# Swapping side chains in a minibinder against an Apea-like HEPN domain

The target is a bacterial Apea-like HEPN domain-containing protein.

Target sequence: MSEQSGFEHLKSRQRAERNDYSSDFGLRIHRAISWLRPAEAALEGGDLDNAFVCYWIAFNAAYAGDLETDETPSSRDEFRRYFASLLKADSKQRIYDAIWKKFSGPVRMLLDNRFTFAPFWTAQRGGDPEAWKPAFQRAGDVVRTALSKQDTQRVLEIVFDRLYVLRNQVMHGGATWNGQVNRDQLRDAVAIQATMVPLFIQLMMDEPADDWGIPFYPVMSD

Starting minibinder sequence: MEDEFSFFYFSFRYQIIYQDMLNMLDDLEEDIEEDDEFDSEEGKELLEKARELKERLEEGLENGEDANQFIQEFREILKIFYNM

Predicted starting complex, target first:
Amino acid sequence: MSEQSGFEHLKSRQRAERNDYSSDFGLRIHRAISWLRPAEAALEGGDLDNAFVCYWIAFNAAYAGDLETDETPSSRDEFRRYFASLLKADSKQRIYDAIWKKFSGPVRMLLDNRFTFAPFWTAQRGGDPEAWKPAFQRAGDVVRTALSKQDTQRVLEIVFDRLYVLRNQVMHGGATWNGQVNRDQLRDAVAIQATMVPLFIQLMMDEPADDWGIPFYPVMSD
Amino acid sequence: MEDEFSFFYFSFRYQIIYQDMLNMLDDLEEDIEEDDEFDSEEGKELLEKARELKERLEEGLENGEDANQFIQEFREILKIFYNM
Repeated sequence: MSEQSGFEHLKSRQRAERNDYSSDFGLRIHRAISWLRPAEAALEGGDLDNAFVCYWIAFNAAYAGDLETDETPSSRDEFRRYFASLLKADSKQRIYDAIWKKFSGPVRMLLDNRFTFAPFWTAQRGGDPEAWKPAFQRAGDVVRTALSKQDTQRVLEIVFDRLYVLRNQVMHGGATWNGQVNRDQLRDAVAIQATMVPLFIQLMMDEPADDWGIPFYPVMSD
Repeated sequence: MEDEFSFFYFSFRYQIIYQDMLNMLDDLEEDIEEDDEFDSEEGKELLEKARELKERLEEGLENGEDANQFIQEFREILKIFYNM
């Protein structure tokens, strides 16, 4: 069993602490944790597509913002503030260790992949399939700068932008050829999710009174 | 093309909403059954409500019904759970 935050660890903690949570925060955490169980089961069974979807839903529940828009997550101030709050709560620098030590290779591969770059797909739809290349070169400069400075928040933002593009491919049958996302790319994405999403939930539980933003629930919006 | 894409995206979105409620109800049933805090008449009523809603959600998903019709009842179950 992993020493990091998994479903069993977070569920046990949630049961012990939930009477200290506000109603809205408690629902948010409960929903996010509930999706870790099927995510872990899918991952153990080798079902990368379902694991990715389950971990993405868990992340969406924890973030509780509207991720169904046409905009990438990082174009929104709420998204940037959420990651800033996570990094502030992360006194042991566990996000840093994940990005720069555990997943440095997979992160770099994800960021250098045109299929996780939203303008690539826009260009394929717009009749000029090469229109994405100047933007990709500029995005590559941003990525290289963030990597060279070890700008953890910026790298995290870019990683989740690329995961958002990948989620669209997985959920819509893929805009990738023949409707399937590359298996190595998906494996790396799921490995990142499996570490980061439980960690985000744990960090929120460490600071339940912090301002995590106003939740948006398609099922629970009020 | 856009009409077909919109229909596919709309149908998939309802499936996600159904699966989110079903998954949450499964988890909530386990919490109620395993936690002495819910060993009461109120806890038994909550468990029954969760099971009844889950059955209707499964039928609604299978029949392609509008998931939004269940949202208010789902929210009420969660409110009761977090106020116990």

All structures and binding effects here are computed, and only experiments could confirm them.

## F8G, D20K and F81K

In the starting binder, our first reference, F8 and D20 sit on helix 1. F8 touches target H172, while D20 forms a salt bridge with target R31 and a hydrogen bond with W35. On helix 3, F81 rests against target R18.

This variant is a poorer predicted binder, and the model cannot place it reliably. Putting lysines near target arginines may be unfavorable, but the swaps cannot be judged separately.

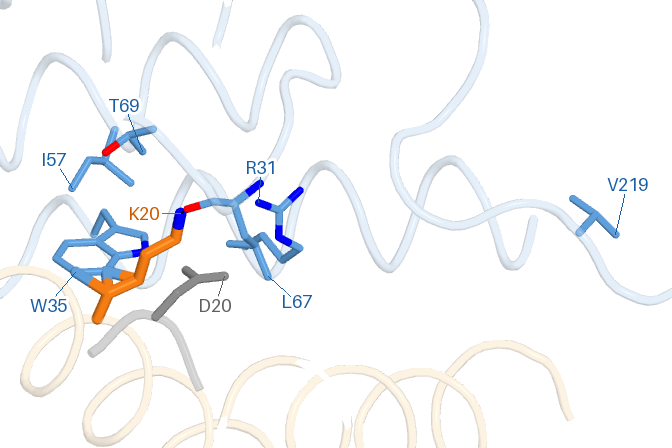
D20K is shown near target R31 and W35, with the old side chain gray, the new one orange and target residues blue. Only one of the repeated predictions is pictured each time, with dashes for its possible hydrogen bonds; the text counts only contacts that most of the models share.

## D27M

Binder D27, on helix 1, forms a salt bridge with target K11 and lies against H30.

With methionine here, predicted binding is much stronger, and this variant becomes the reference. M27 touches target K11, Q14, H30, I33 and S34, while binder E30 takes over the salt bridge to K11. A long, flexible, nonpolar side chain probably fills this patch better than a short acid does.

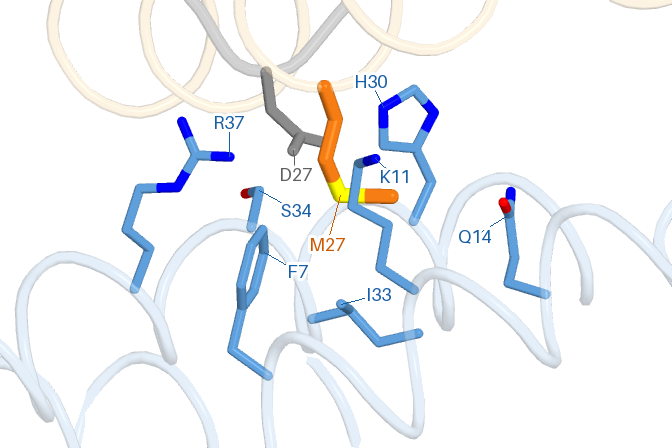
D27M is shown with target K11, Q14, H30, I33 and S34.

## D26L

The neighboring binder residue, D26, only grazes target R37.

The leucine variant is predicted to bind much worse. L26 does settle against R37, so extra contact alone is not enough. Losing a negative charge beside that arginine may be the cost.

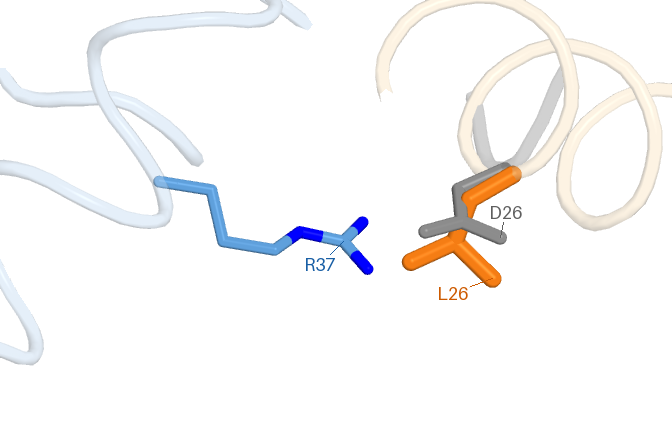
D26L is shown beside target R37.

## E4T, E37R and R75E

Binder E4, on helix 1, has no lasting contact with the target. E37, in the loop after that helix, forms a salt bridge with target R18, and R75 on helix 3 touches target M220.

Together the swaps are predicted to be helpful, and all three enter the reference. Binder R37 hydrogen-bonds to target N19 but brings a like charge close to R18, while T4 and E75 make no regular contact. These changes do not clearly explain the gain, and no single swap can take the credit.

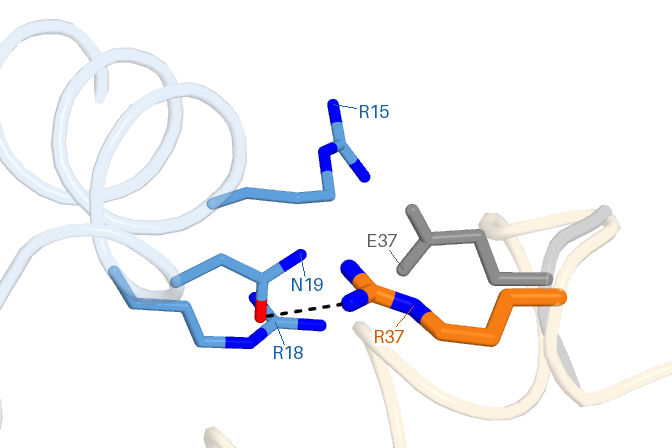
E37R is shown with target R15, R18 and N19.

## F12S, R13Q and I16L

On binder helix 1, F12 lies against target V53 and M171, R13 brushes P218, and I16 touches W35, I57 and V219.

This combination is far less likely to bind, by the model. The binder moves on the target, S12 and Q13 lose touch with it, and L16 keeps W35 and I57 but not V219. Reduced nonpolar burial is a plausible cause, since serine cannot cover what a phenyl ring does.

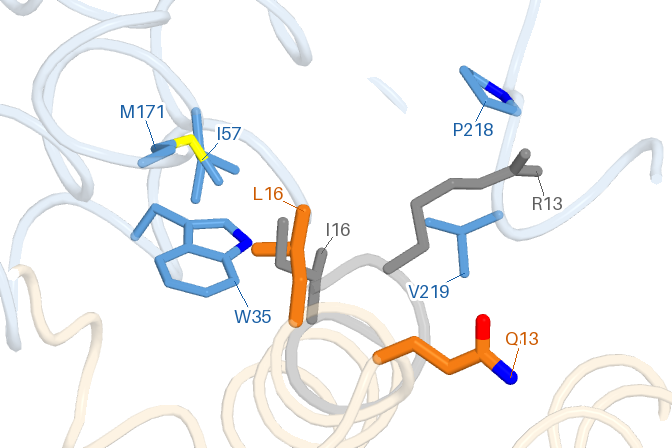
I16L and R13Q are shown with target W35, I57, M171, P218 and V219.

## M27I, L78K and Y82L

Binder M27 spans the target patch from K11 to S34. On helix 3, L78 lightly touches target L27 and H30, and Y82 hydrogen-bonds to Q14 and H30.

Predicted binding is much weaker. In a displaced pose, I27 meets target H30, R31 and S34, K78 hydrogen-bonds to the Y217 backbone, and L82 touches L27 and Y217. Isoleucine's shorter reach and the loss of tyrosine's hydrogen bonds could both contribute.

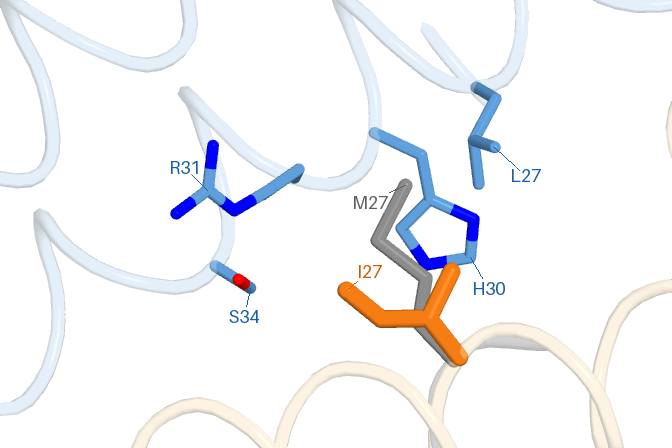
M27I is shown with target L27, H30, R31 and S34, with the old binder overlaid on the new pose.

## F12V, M27S and I71F

Binder F12 covers target V53 and M171, M27 occupies the patch around H30 and I33, and I71 on helix 3 touches M220.

The result is a much poorer predicted binder. V12 keeps only M171, S27 replaces broad packing with hydrogen bonds to target K11 and H30, and F71 touches V219. As in the preceding variants, shortening residue 12 or 27 accompanies a loss, though neither change is tested alone.

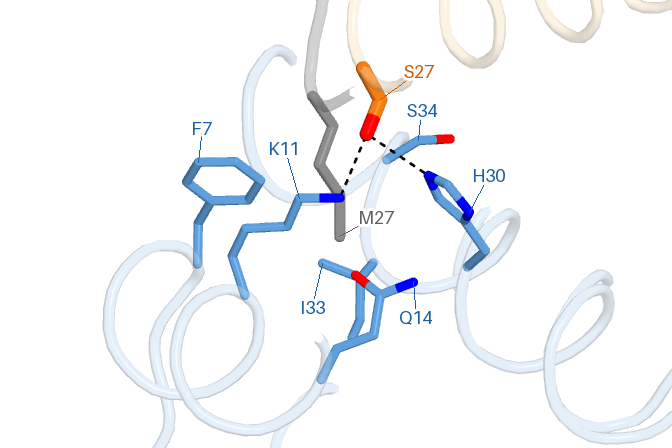
M27S is shown with target K11, Q14, H30, I33 and S34.

## Q19F

Binder Q19, on helix 1, rests against target W35.

This single swap is predicted to be very harmful. F19 still touches W35, and the contact changes elsewhere offer no clear explanation. A rigid ring may fit this spot less well than a flexible, polar glutamine, even with an aromatic neighbor.

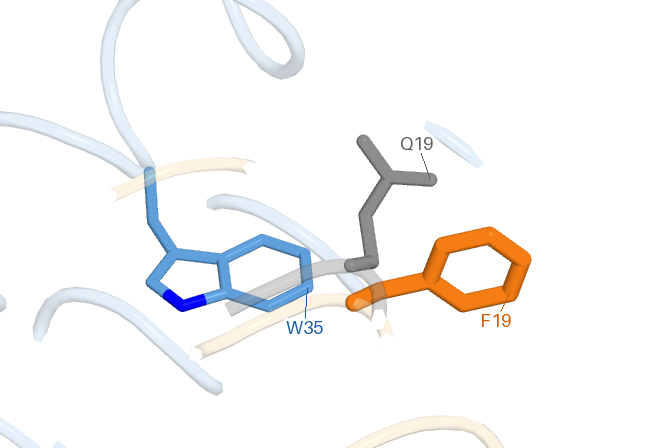
Q19F is shown beside target W35.

## L78M, K79R and Y82W

On binder helix 3, L78 skims target L27 and H30, K79 has no regular partner, and Y82 hydrogen-bonds to Q14 and H30.

The variant is a better predicted binder, so all three swaps are carried forward. M78 sits more fully against target L27 and H30, while R79 remains unengaged. W82 spreads across target R18, Y21, S23, G26, L27 and H30, hydrogen-bonding to H30 and, through its backbone, to S23. The broad indole ring probably suits this surface, although the gain belongs to the swaps as a group.

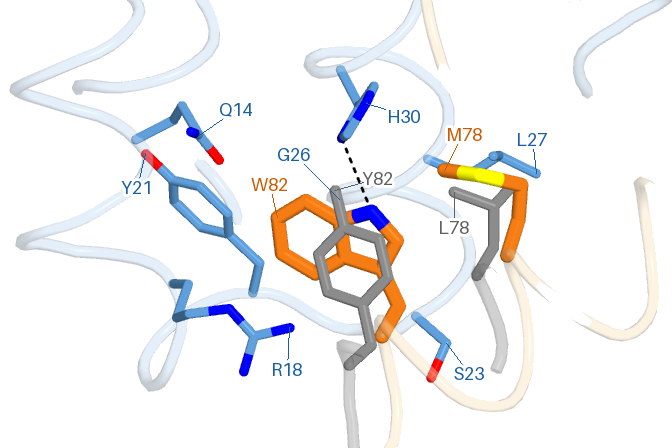
Y82W and L78M are shown with target R18, Y21, S23, G26, L27 and H30.

## F74N

Binder F74, on helix 3, makes only glancing contact with target R31.

Asparagine leaves the design far less likely to bind, by the model, and no reliable pose emerges. So slight a contact hardly explains the loss. F74 may instead support the packing of the binder's own helices, a job poorly suited to a small polar residue.

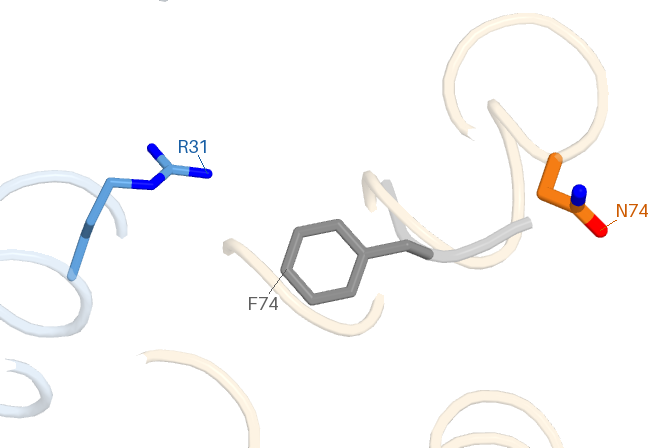
F74N is shown near target R31, with the variant overlaid on the earlier design's pose.

## D20F, N23D and F74P

Binder D20 forms its salt bridge with target R31 and its hydrogen bond with W35. N23, also on helix 1, touches target S34, and F74 grazes R31.

This variant is predicted to bind much worse, and it docks differently. F20 lies against target S34, W35 and P38, D23 just reaches R37, and P74 is out of contact. Phenylalanine cannot replace the polar bonds of D20, and proline may also distort helix 3.

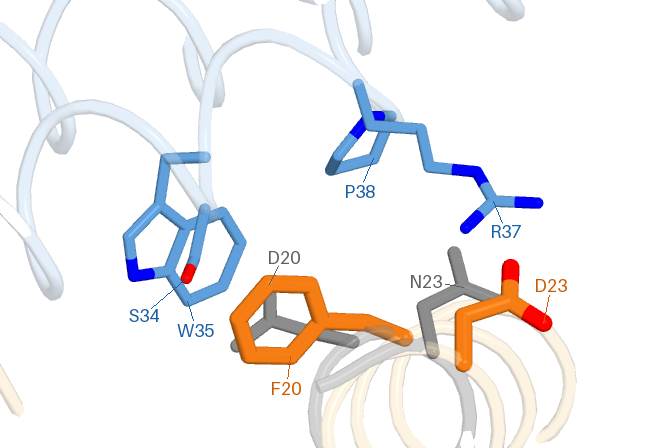
D20F and N23D are shown with target S34, W35, R37 and P38, with the old binder overlaid on the new pose.

## L28A

Binder L28, on helix 1, has marginal contact with target H30.

The swap is predicted to be harmless but brings no clear gain, so the reference keeps leucine. A28 grazes H30 too, and nearby contacts rearrange. The extra bulk of leucine seems to add little here.

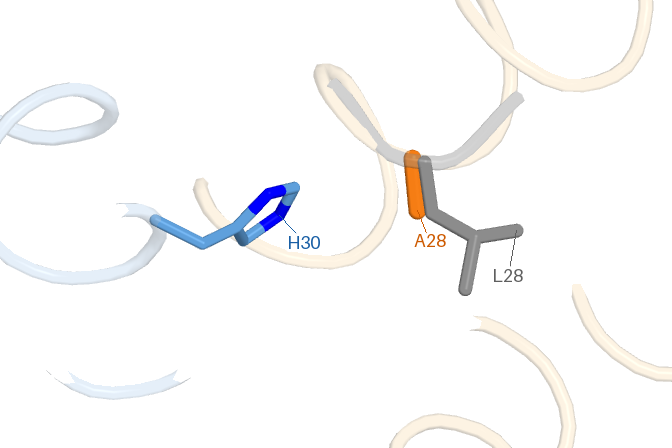
L28A is shown beside target H30.

## F5T, Q19F and G60N

Binder F5, near the start of helix 1, touches target H172, and Q19 touches W35. G60, on helix 2, lies outside the interface.

Predicted binding is weaker. T5 and F19 keep the same partners and N60 gains none, so the contacts reveal little. Q19F, unfavorable alone in an earlier reference, is a reasonable suspect.

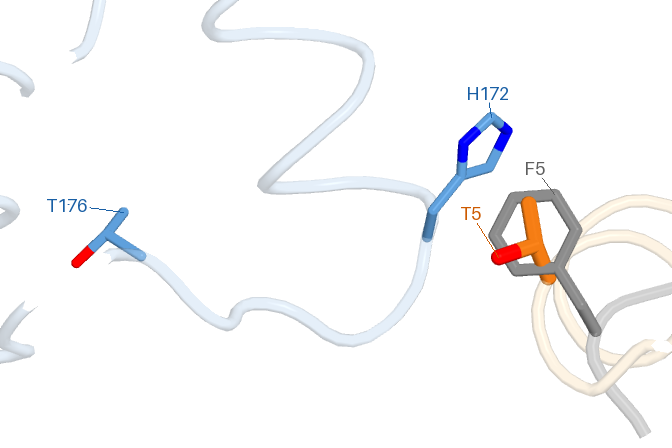
F5T is shown with target H172 and T176.

## F8L, Q19F and Q72K

In the current reference, neither binder F8 nor Q72 on helix 3 has a lasting target contact, while Q19 lies against target W35.

The model rates this variant less likely to bind. L8 and K72 stay out of contact, and F19 still meets W35, but binder D20 no longer nestles against that tryptophan. Q19F again accompanies a loss, perhaps by disturbing the fit around W35.

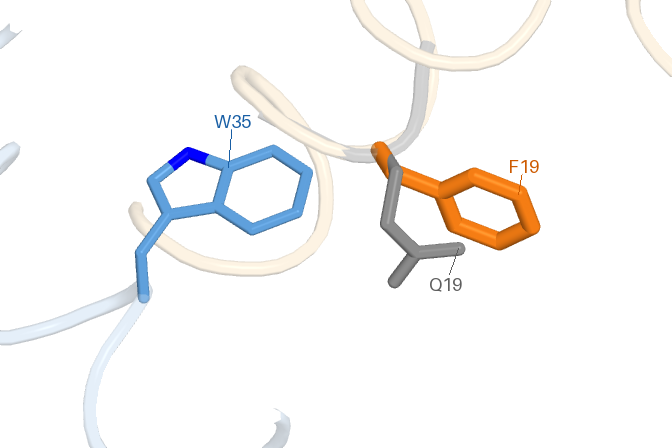
Q19F is shown next to target W35.

## F5T, L28A and F74N

Binder F5 rests on target H172, while L28 and F74 lightly brush H30 and R31, respectively.

This set is predicted to be very harmful. T5 retains H172, whereas A28 and N74 have no persistent partners. The single swaps help with interpretation: L28A was neutral and F74N caused a large predicted loss, making F74N the likeliest cause.

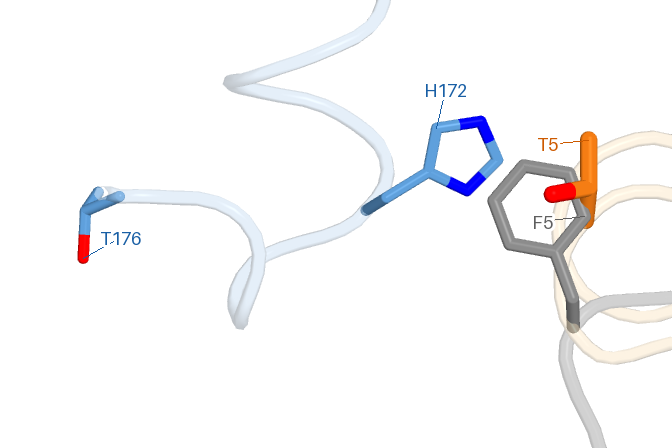
F5T is shown near target H172 and T176.

## W82R

Binder W82 covers the target surface formed by R18, Y21, S23, G26, L27 and H30.

With arginine in its place, the design is a much poorer predicted binder. R82 touches and hydrogen-bonds to target S23 alone. This isolated swap supports the importance of the ring: arginine is long but probably cannot cover the same surface, and its charge may be unwelcome near target R18.

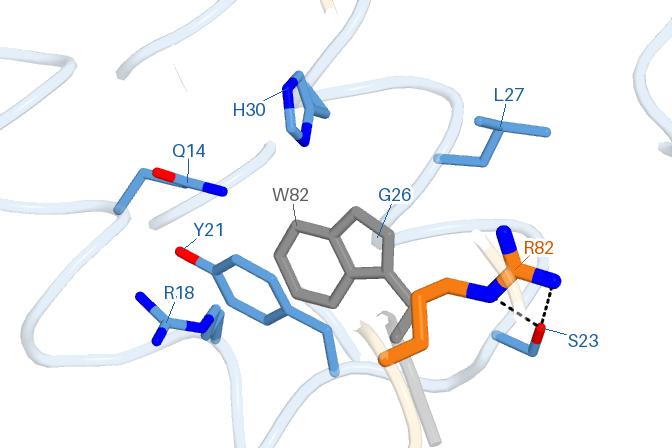
W82R is shown with target R18, Y21, S23, G26, L27 and H30.

## Q19W, D20Y and D31W

On binder helix 1, Q19 touches target W35, D20 bonds to R31 and W35, and D31 hydrogen-bonds to Q14.

Predicted binding is far weaker, and the model finds no dependable placement. The bulky aromatics may crowd the interface while removing useful polar bonds, but their separate effects are unknown.

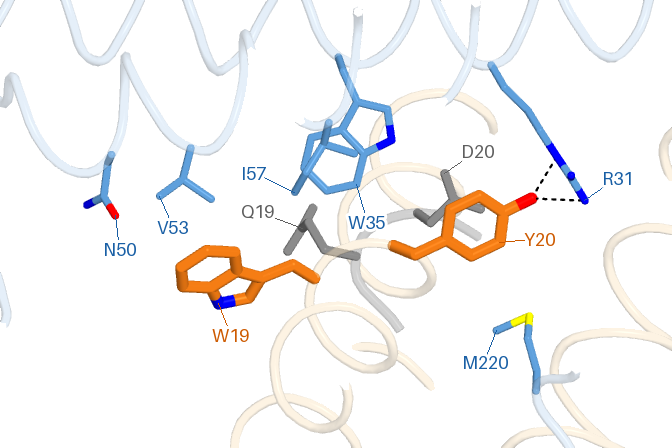
D20Y and Q19W are shown with target R31, W35, V53 and I57.

## The overall best design

The best design carries E4T, D27M, E37R, R75E, L78M, K79R and Y82W. It is a far better predicted binder than the start, and its interface is modelled with confidence.

Final sequence: MEDTFSFFYFSFRYQIIYQDMLNMLDMLEEDIEEDDRFDSEEGKELLEKARELKERLEEGLENGEDANQFIQEFEEIMRIFWNM

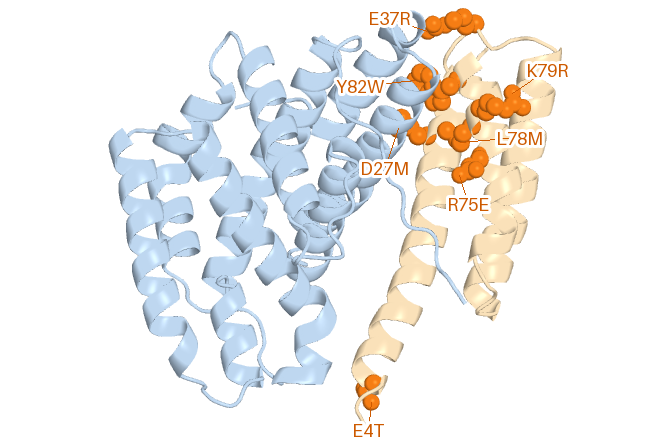
The final complex is shown with the target pale blue, the binder pale orange and side chains that differ from the start as orange spheres.

## What this target wants from a binder

The predictions favor broad side-chain coverage on either side of target H30. Binder position 27 does best with a long, flexible methionine reaching K11, Q14, I33 and S34. Position 82 favors an aromatic ring, with tryptophan spanning target R18 to H30 and binder M78 alongside. Nonpolar F12 and I16 cover target V53, M171, W35 and I57, although the evidence for them comes from combined swaps.

Polar residues complete the modelled interface. Binder D20 pairs with target R31 and W35, and every variant replacing it fares worse, though always with other swaps present. Binder E30 and E34, never varied, form salt bridges with target K11, R15 and R37.

The predictions also favor keeping binder Q19, D26 and F74, whose modest contacts understate their importance, while position 28 tolerates alanine. They argue against aromatics at 19 or 20, leucine at 26, asparagine at 74, arginine at 82, and shorter side chains at 12 or 27.